# Swapping residues on a nanobody against a HEPN domain

The target is a HEPN domain-containing protein from unclassified Nitrospirota: MESKARDNMNAAQLLTINGLYDSSASRAYYAAYLAAWYHLSNIGIQPGHKTQKGCYYWRHDLFPELLCDEYKLVGPFQMEKFELLYSRRIKADYYIDRVEKEEAANSIQLASDFVLFFLDNKGNPE

The starting binder is a nanobody (VHH): QVQLQESGGGLVQAGGSLRLSCAASGSISSSYSFGWYRQAPGKEREFVAGILSSGATVYADSVKGRFTISRDNDTVYLQMNSLKPEDTAVYYCAAYRFSSRTYAIVEAYWGQGTQVTVSS

A model of the two together, with the target as the first chain:
């Protein structure tokens, strides 16, 4: 999970410099998602939902609220930033509306902050 | 400091296949990522495919499902299947490295290119 989160960050940067802003925003979201999942796994917390193939995952629509309200790992402002990453991934993957250059750049910055926070803070008590 | 040499270009009929190679030499390491780009006459250079140092791959939508990027040590390949006349271009190999702190590209190198021509 840790290496996959960093891979998604590198992919997001590569995609943005090449003008592929939708794909970049999607990769940035997954970087933050996997970093948070890695952190939860390190403190003994596992997802309760399964894919059709039986693989466990965190529900994307609930995850920011879970990180903030359930597990108290982030504050409300960080929860809003995580929700923005998710909404841009949804826009990128499912809507006709395009992610703008500035939006993709912002998603990379937000995701970088989450990756730093979650990958560098093993077992953070705060 | 890093030298890249493309090979494997040529003339091929539509629907055919080609395999491009990019030999990297010099101060290359396992931390480098690679990409293939192309430039058709009168057009800007465009991204085709990338392979990260981890082996993870990224593709432009126009080639997804037809092209496969791969790496064996310091050689990078682009397997191009189901070729179309629109794939006609000079193909360039690139090598780059990402900052582990900022994720910005901190080094980039380019090959001289190899011509691919797809005839109808």
């Amino acid at each position: 999970m840790e290496s996959k989160a960093r891979d998604n960050m590198n992919a997001a940067q590569l995609l943005t410099i090449n003008g592929l802003y939708d794909s970049s925003a999607s990769r940035a979201y997954y970087a933050a998602y996997l970093a948070a999942w890695y952190h939860l796994s390190n403190i003994g917390i596992q997802p309760g939902h399964k894919t059709q193939k039986g693989c466990y995952y965190w529900r994307h629509d609930l995850f920011p609220e879970l990180l903030c309200d359930e597990y108290k790992l982030v504050g409300p402002f960080q929860m809003e930033k995580f929700e923005l990453l998710y909404s841009r991934r949804i826009k990128a993957d499912y809507y006709i509306d395009r992610v703008e250059k500035e939006e993709a750049a912002n998603s990379i910055q937000l995701a970088s902050d989450f990756v730093l926070f979650f990958l560098d803070n093993k077992g953070n008590p705060e | 400091q890093v030298q890249l040499q493309e090979s494997g270009g040529g003339l091929v009929q539509a629907g055919g296949s080609l395999r491009l190679s990019c030999a990297a030499s010099g101060s290359i390491s396992s931390s480098y990522s690679f990409g293939w780009y192309r430039q058709a006459p009168g057009k800007e250079r465009e991204f085709v495919a990338g392979i990260l140092s981890s082996g993870a791959t990224v593709y432009a939508d126009s080639v997804k499902g037809r092209f496969t990027i791969s790496r064996d040590n310091d050689t990078v390949y682009l397997q191009m299947n189901s070729l179309k006349p629109e794939d006609t271009a000079v193909y360039y190999c690139a090598a780059y490295r990402f900052s582990s702190r900022t994720y910005a590209i901190v080094e980039a190198y380019w090959g001289q290119g190899t011509q691919v021509t797809v005839s109808s």

The site is mostly helical. It takes in the target's stretch from S3 to N18, the loop residue L20, and R27, S112, V115 and L116. The nanobody meets it with CDR2, CDR3 and two framework residues: binder Y37 hydrogen-bonds to target N18, and binder F47 lies against target L14, N18 and L20. Numbering runs sequentially along each chain, with no antibody scheme.

All the structures and binding outcomes here are computer predictions, with nothing measured. Each round makes its swaps on the best design so far, the parent, and is compared with it.

## Round 1: F98S

Binder F98, in CDR3, rests against target N10 and Q13. The serine variant is predicted to engage the target far less strongly than the parent, and is dropped. The model cannot place it reliably, so there are no new contacts to read. Serine probably leaves bare the patch of helix that the ring covered.

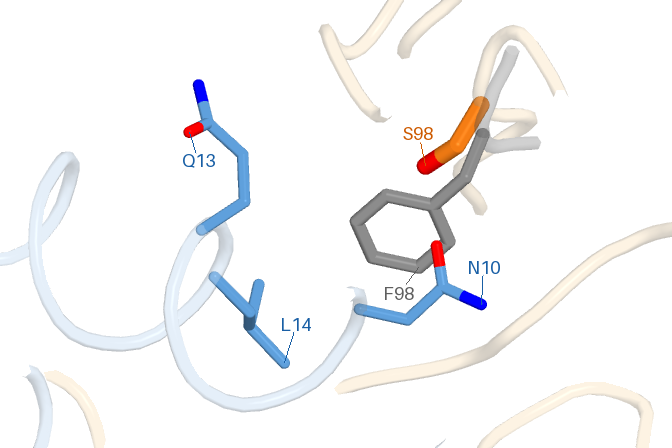
Binder F98S near target N10, Q13 and L14, with the old side chain gray, the new one orange and target residues blue. These views use one predicted model apiece and draw its polar contacts as dashes; the text goes by what most predictions agree on, which may be fewer bonds.

## Round 2: F98L

Leucine now replaces the same ring over target N10 and Q13. The predicted outcome, relative to the parent, is a large loss, again with no dependable pose. Leucine is hydrophobic too, so shape and reach seem to matter here as well as greasiness. F98 stays.

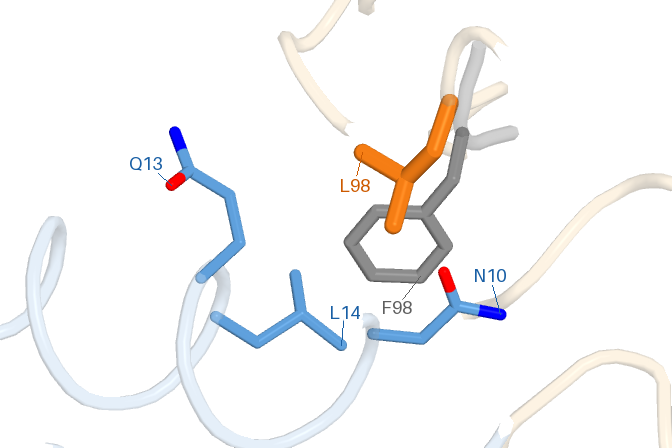
Binder F98L near target N10, Q13 and L14.

## Round 3: S54N, V58L and Y103L

In CDR2, binder S54 hydrogen-bonds to target D7 and binder V58 touches target L15. In CDR3, Y103 hydrogen-bonds to target R6 and lies on M9 and S112.

From what the model says, the trio likely weakens binding greatly, and none is kept. The binding mode becomes uncertain. Extra bulk in CDR2 or the missing ring at 103 could be responsible, but this round cannot separate them.

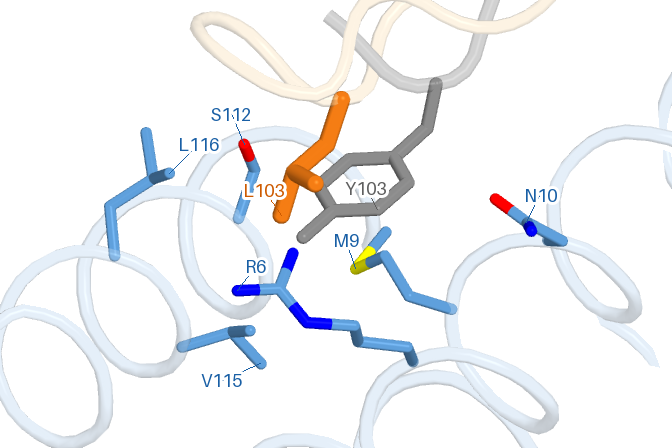
Binder Y103L near target R6, M9, N10, S112, V115 and L116.

## Round 4: F98R

This swap puts a long, positive side chain where binder F98 meets target N10 and Q13. The variant is expected to hold the target much more weakly than the parent, and is set aside without a convincing pose. Arginine could in principle hydrogen-bond to those amides, but the spot appears to prefer a nonpolar cover.

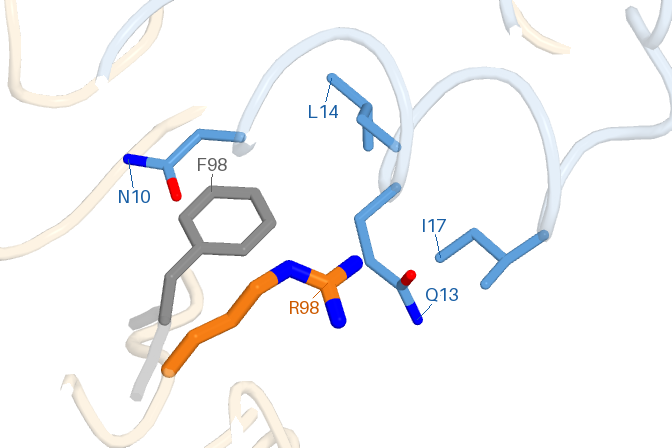
Binder F98R laid onto the parent's pose, near target N10, Q13, L14 and I17.

## Round 5: Y103N

Binder Y103, which touches target R6, M9 and S112, is now changed alone. Against the parent, the computed result is a loss, so tyrosine stays. No trustworthy complex emerges. Asparagine can still make hydrogen bonds, but is probably too short and polar to replace a ring lying on methionine.

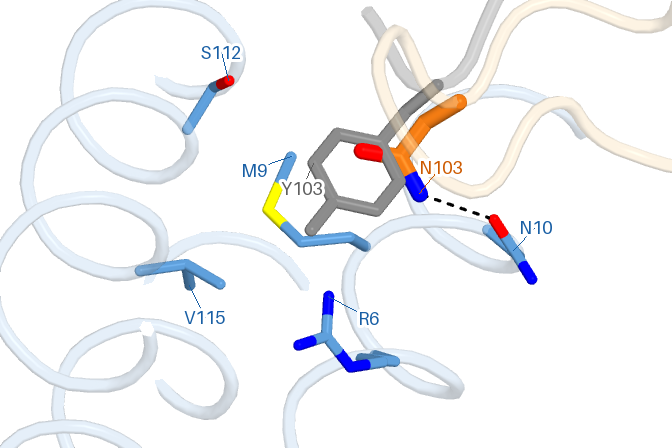
Binder Y103N near target R6, M9, N10, S112 and V115.

## Round 6: L52I, S100Y and Y103D

Binder L52, in CDR2, sits on target D7, N10 and A11. Binder S100, in CDR3, only grazes target R6, while Y103 spans R6, M9 and S112.

The model suggests that this set sharply diminishes binding, and it is discarded. With the placement unresolved, no single swap can be blamed. Putting a charge in place of the ring beside target M9 is one plausible cost.

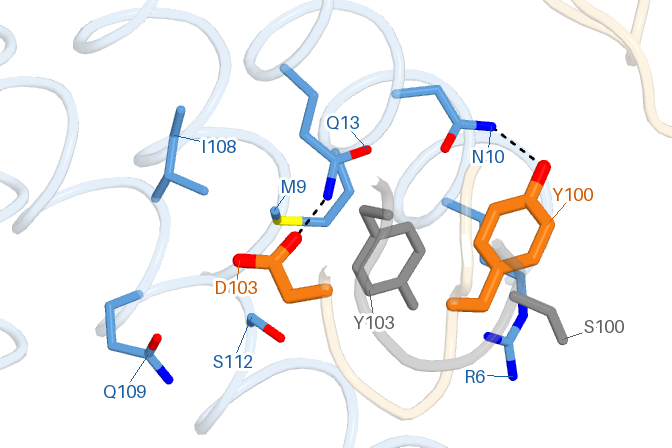
Binder Y103D and S100Y near target R6, M9, N10, Q13, I108, Q109 and S112.

## Round 7: V58I, F98M and Y103F

The old contacts are binder V58 with target L15, F98 with target N10 and Q13, and Y103 with target R6, M9 and S112. The variant is predicted to bind about as strongly as the parent, which stays in place.

I58 now touches target A11, and M98 touches N10 and L14. F103 lacks the hydroxyl, but lies against target R6, M9, V115 and L116 and makes a backbone hydrogen bond to Q13. Binder S100 gains a backbone hydrogen bond to target R6. These new contacts may roughly balance the lost ones.

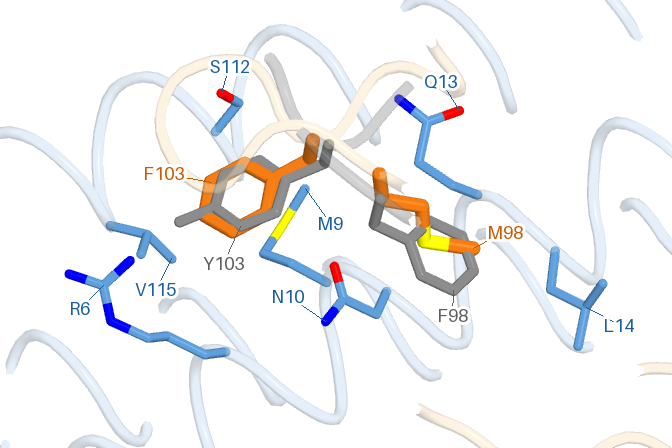
Binder Y103F and F98M near target R6, M9, N10, Q13, L14, S112 and V115.

## Round 8: F98M

Here methionine replaces binder F98 over target N10 and Q13, with no other swap. Compared with the parent, the modelled outcome is a large loss, and F98 is retained.

The model finds no settled pose. Since M98 is tolerated in round 7, V58I, Y103F or both presumably compensate there. A swap's effect can depend heavily on its company.

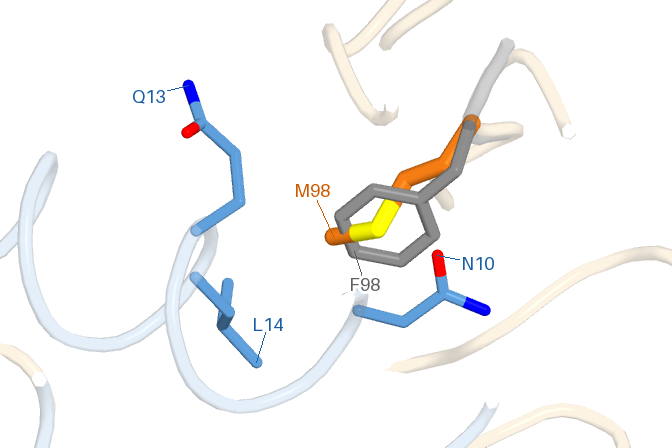
Binder F98M near target N10, Q13 and L14.

## Round 9: S100D

Binder S100 makes only glancing contact with target R6. According to the model, aspartate likely has little effect on binding, so the parent is unchanged. D100 still just brushes R6. An acid near an arginine might suggest a salt bridge, but none appears.

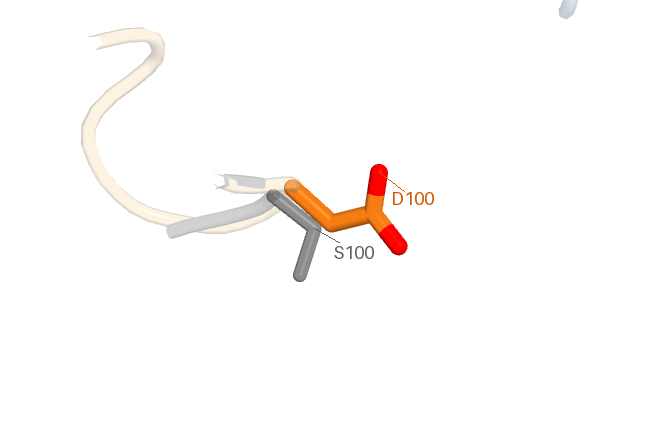
Binder S100D, with no target residue close enough to be drawn.

## Round 10: Y103R

Arginine takes the place of binder Y103 against target R6, M9 and S112. This variant is predicted to engage far less strongly than the parent, and is dropped. Its position on the target is unclear, but a positive charge beside target R6 and the nonpolar M9 looks like a poor match.

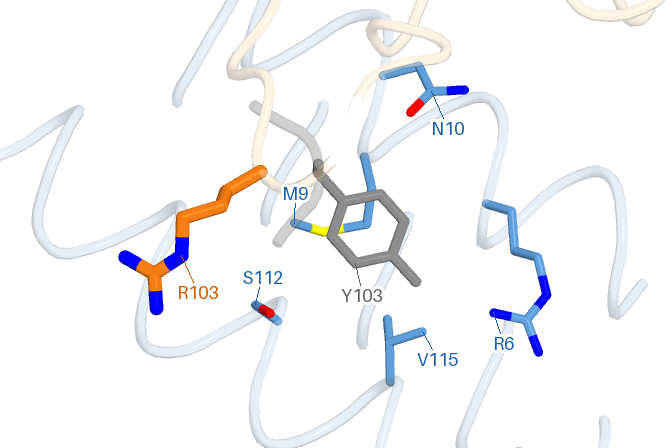
Binder Y103R laid onto the parent's pose, near target R6, M9, N10, S112 and V115.

## Round 11: G50P

Binder G50, at the start of CDR2, makes marginal contact with target L14. The predicted result against the parent is a loss, so glycine stays. There is no reliable pose to explain it. Proline removes a backbone NH and restricts the chain, which may distort the lead-in to the loop.

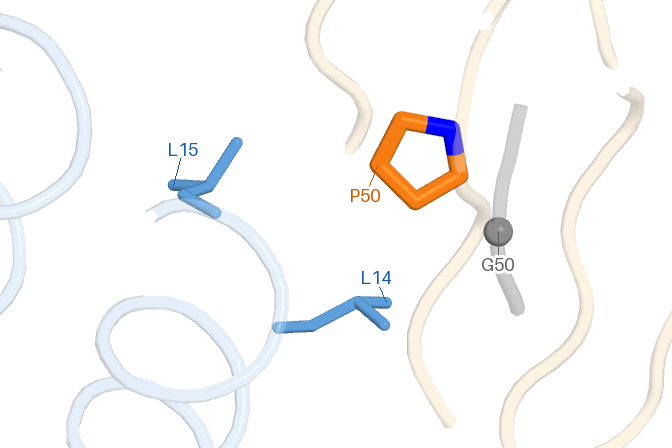
Binder G50P near target L14 and L15.

## Round 12: S54G

Binder S54 hydrogen-bonds to target D7, and this swap removes its side chain. From what the model says, glycine likely enhances binding greatly. The variant becomes the parent.

Binder G54, G55 and A56 now all make backbone hydrogen bonds to target D7, and A56 also rests against it. Glycine allows backbone angles that other residues find costly, which probably lets the loop curl around the aspartate. One side-chain bond is traded for a cradle of backbone ones.

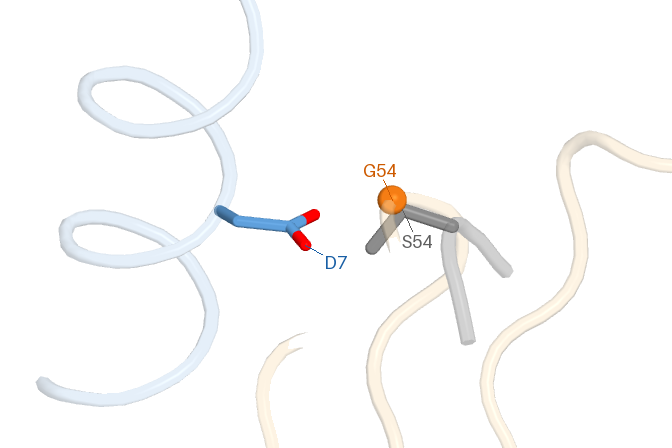
Binder S54G near target D7.

## Round 13: Y96I, R101P and I105T

All three swaps are in CDR3. Binder Y96 lies on target L14, R101 skims target S112, and I105 touches target I17.

The variant is expected to bind far more weakly than the new parent, and is not carried forward. The model cannot settle on a complex. Two hydrophobic contacts shrink while proline constrains the loop, and any of these could do the damage.

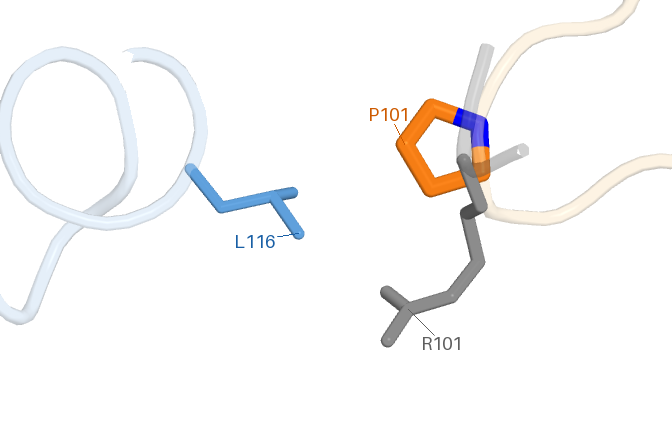
Binder R101P laid onto the parent's pose, near target L116.

## Round 14: A56T

Binder A56 touches target D7 and hydrogen-bonds to it through the backbone. Relative to the parent, the computed outcome for threonine is a gain, and it joins G54 in the next parent.

T56 keeps both interactions and adds a side-chain hydrogen bond to target D7. Its hydroxyl suits a carboxylate, and the loop seems already well placed to deliver it.

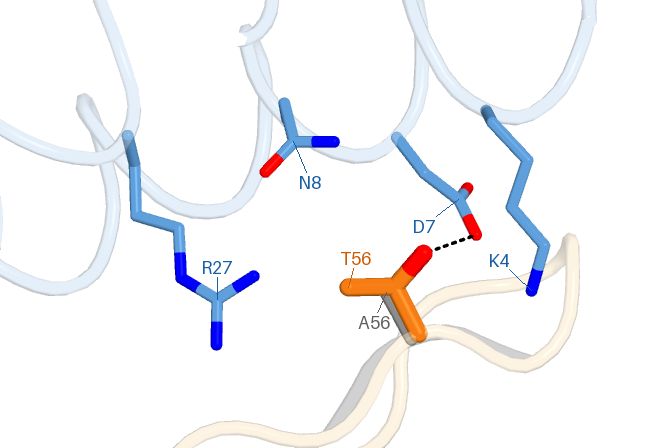
Binder A56T near target K4, D7, N8 and R27.

## Round 15: L52F, G55L and V58P

Binder L52 covers target D7, N10 and A11, and G55 bonds to D7 through its backbone. In this parent, V58 touches target L15 and R27. The model suggests that the combination diminishes binding, so it is dropped.

F52 extends to target L14, L55 keeps the backbone bond, and binder F47 picks up target L15. However, P58 only grazes target A11 and R27, binder T57 loses its backbone hydrogen bond to R27, and binder F98 leaves target Q13. Proline disturbing the neighbouring T57 is a reasonable guess, though leucine at 55 could also strain the turn.

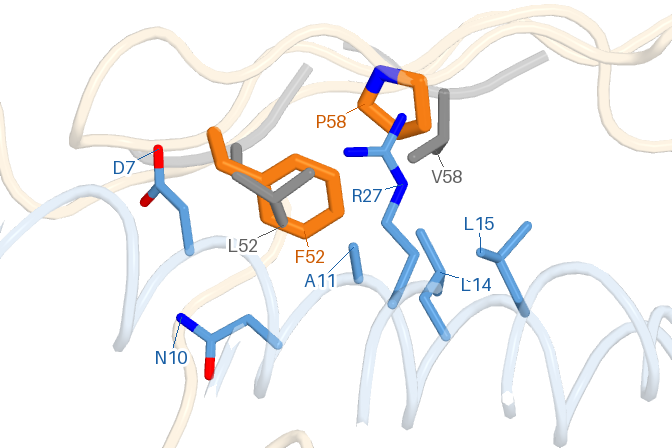
Binder L52F and V58P near target D7, N10, A11, L14, L15 and R27.

## Round 16: L52F, S100D and Y103F

Binder L52 again starts on target D7, N10 and A11. In this parent, S100 has no consistent target contact and Y103 lies on target M9 and S112. The variant is predicted to engage more strongly than the parent, and all three swaps are kept.

F52 adds target L14, F103 adds V115 and L116, and D100 makes a backbone hydrogen bond to R6. Binder F47 shifts from target L14 to L15, while V58 gives up L15 and F98 gives up Q13. Broader hydrophobic coverage by the two new rings is a likely reason for the gain, but the credit belongs to the set.

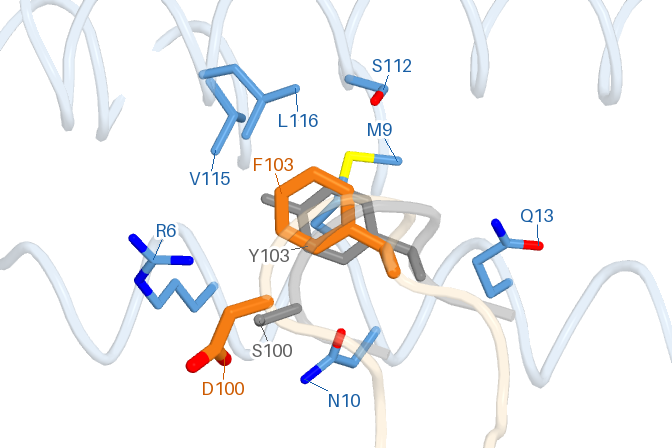
Binder Y103F and S100D near target R6, M9, N10, Q13, S112, V115 and L116.

## What this target wants

The best design overall comes from round 16. It carries L52F, S54G, A56T, S100D and Y103F, and is predicted to bind far better than the start.

Its sequence is: QVQLQESGGGLVQAGGSLRLSCAASGSISSSYSFGWYRQAPGKEREFVAGIFSGGTTVYADSVKGRFTISRDNDTVYLQMNSLKPEDTAVYYCAAYRFSDRTFAIVEAYWGQGTQVTVSS

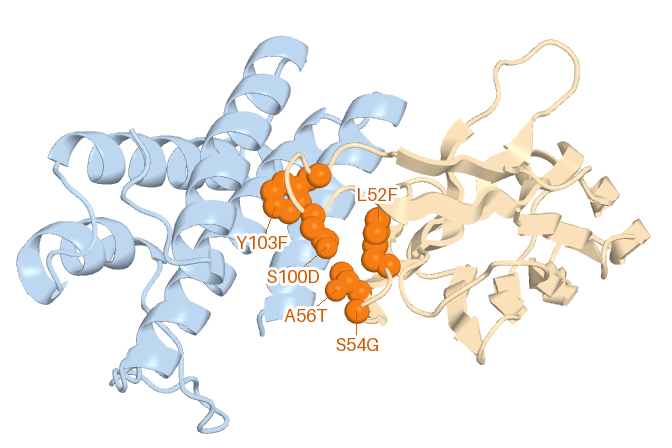
The final complex, with the target pale blue, the binder pale orange and side chains that differ from the start as orange spheres.

The predictions favor surrounding target D7 with hydrogen bonds from CDR2. Glycine at binder 54 and threonine at 56 have the clearest support, since each helps as a single swap. Binder G55 completes that cradle, and T57 and V58 hold target R27.

Elsewhere they favor nonpolar cover, much of it aromatic. Binder F98 sits on target N10, F52 spans target D7 to L14, and F103 covers target M9, S112, V115 and L116, although F52 and F103 are only tested alongside other swaps. Binder Y96 and I105 cover target L14 and I17, while framework Y37 and F47 hold the area around target N18. Binder 100 bonds to target R6 through its backbone, with no sign that it needs a charge.

The predictions argue against replacing binder F98 on its own, against losing the ring at 103, and against proline at 50. Prolines at 58 and 101 are also suspect, though each appears only within a losing combination.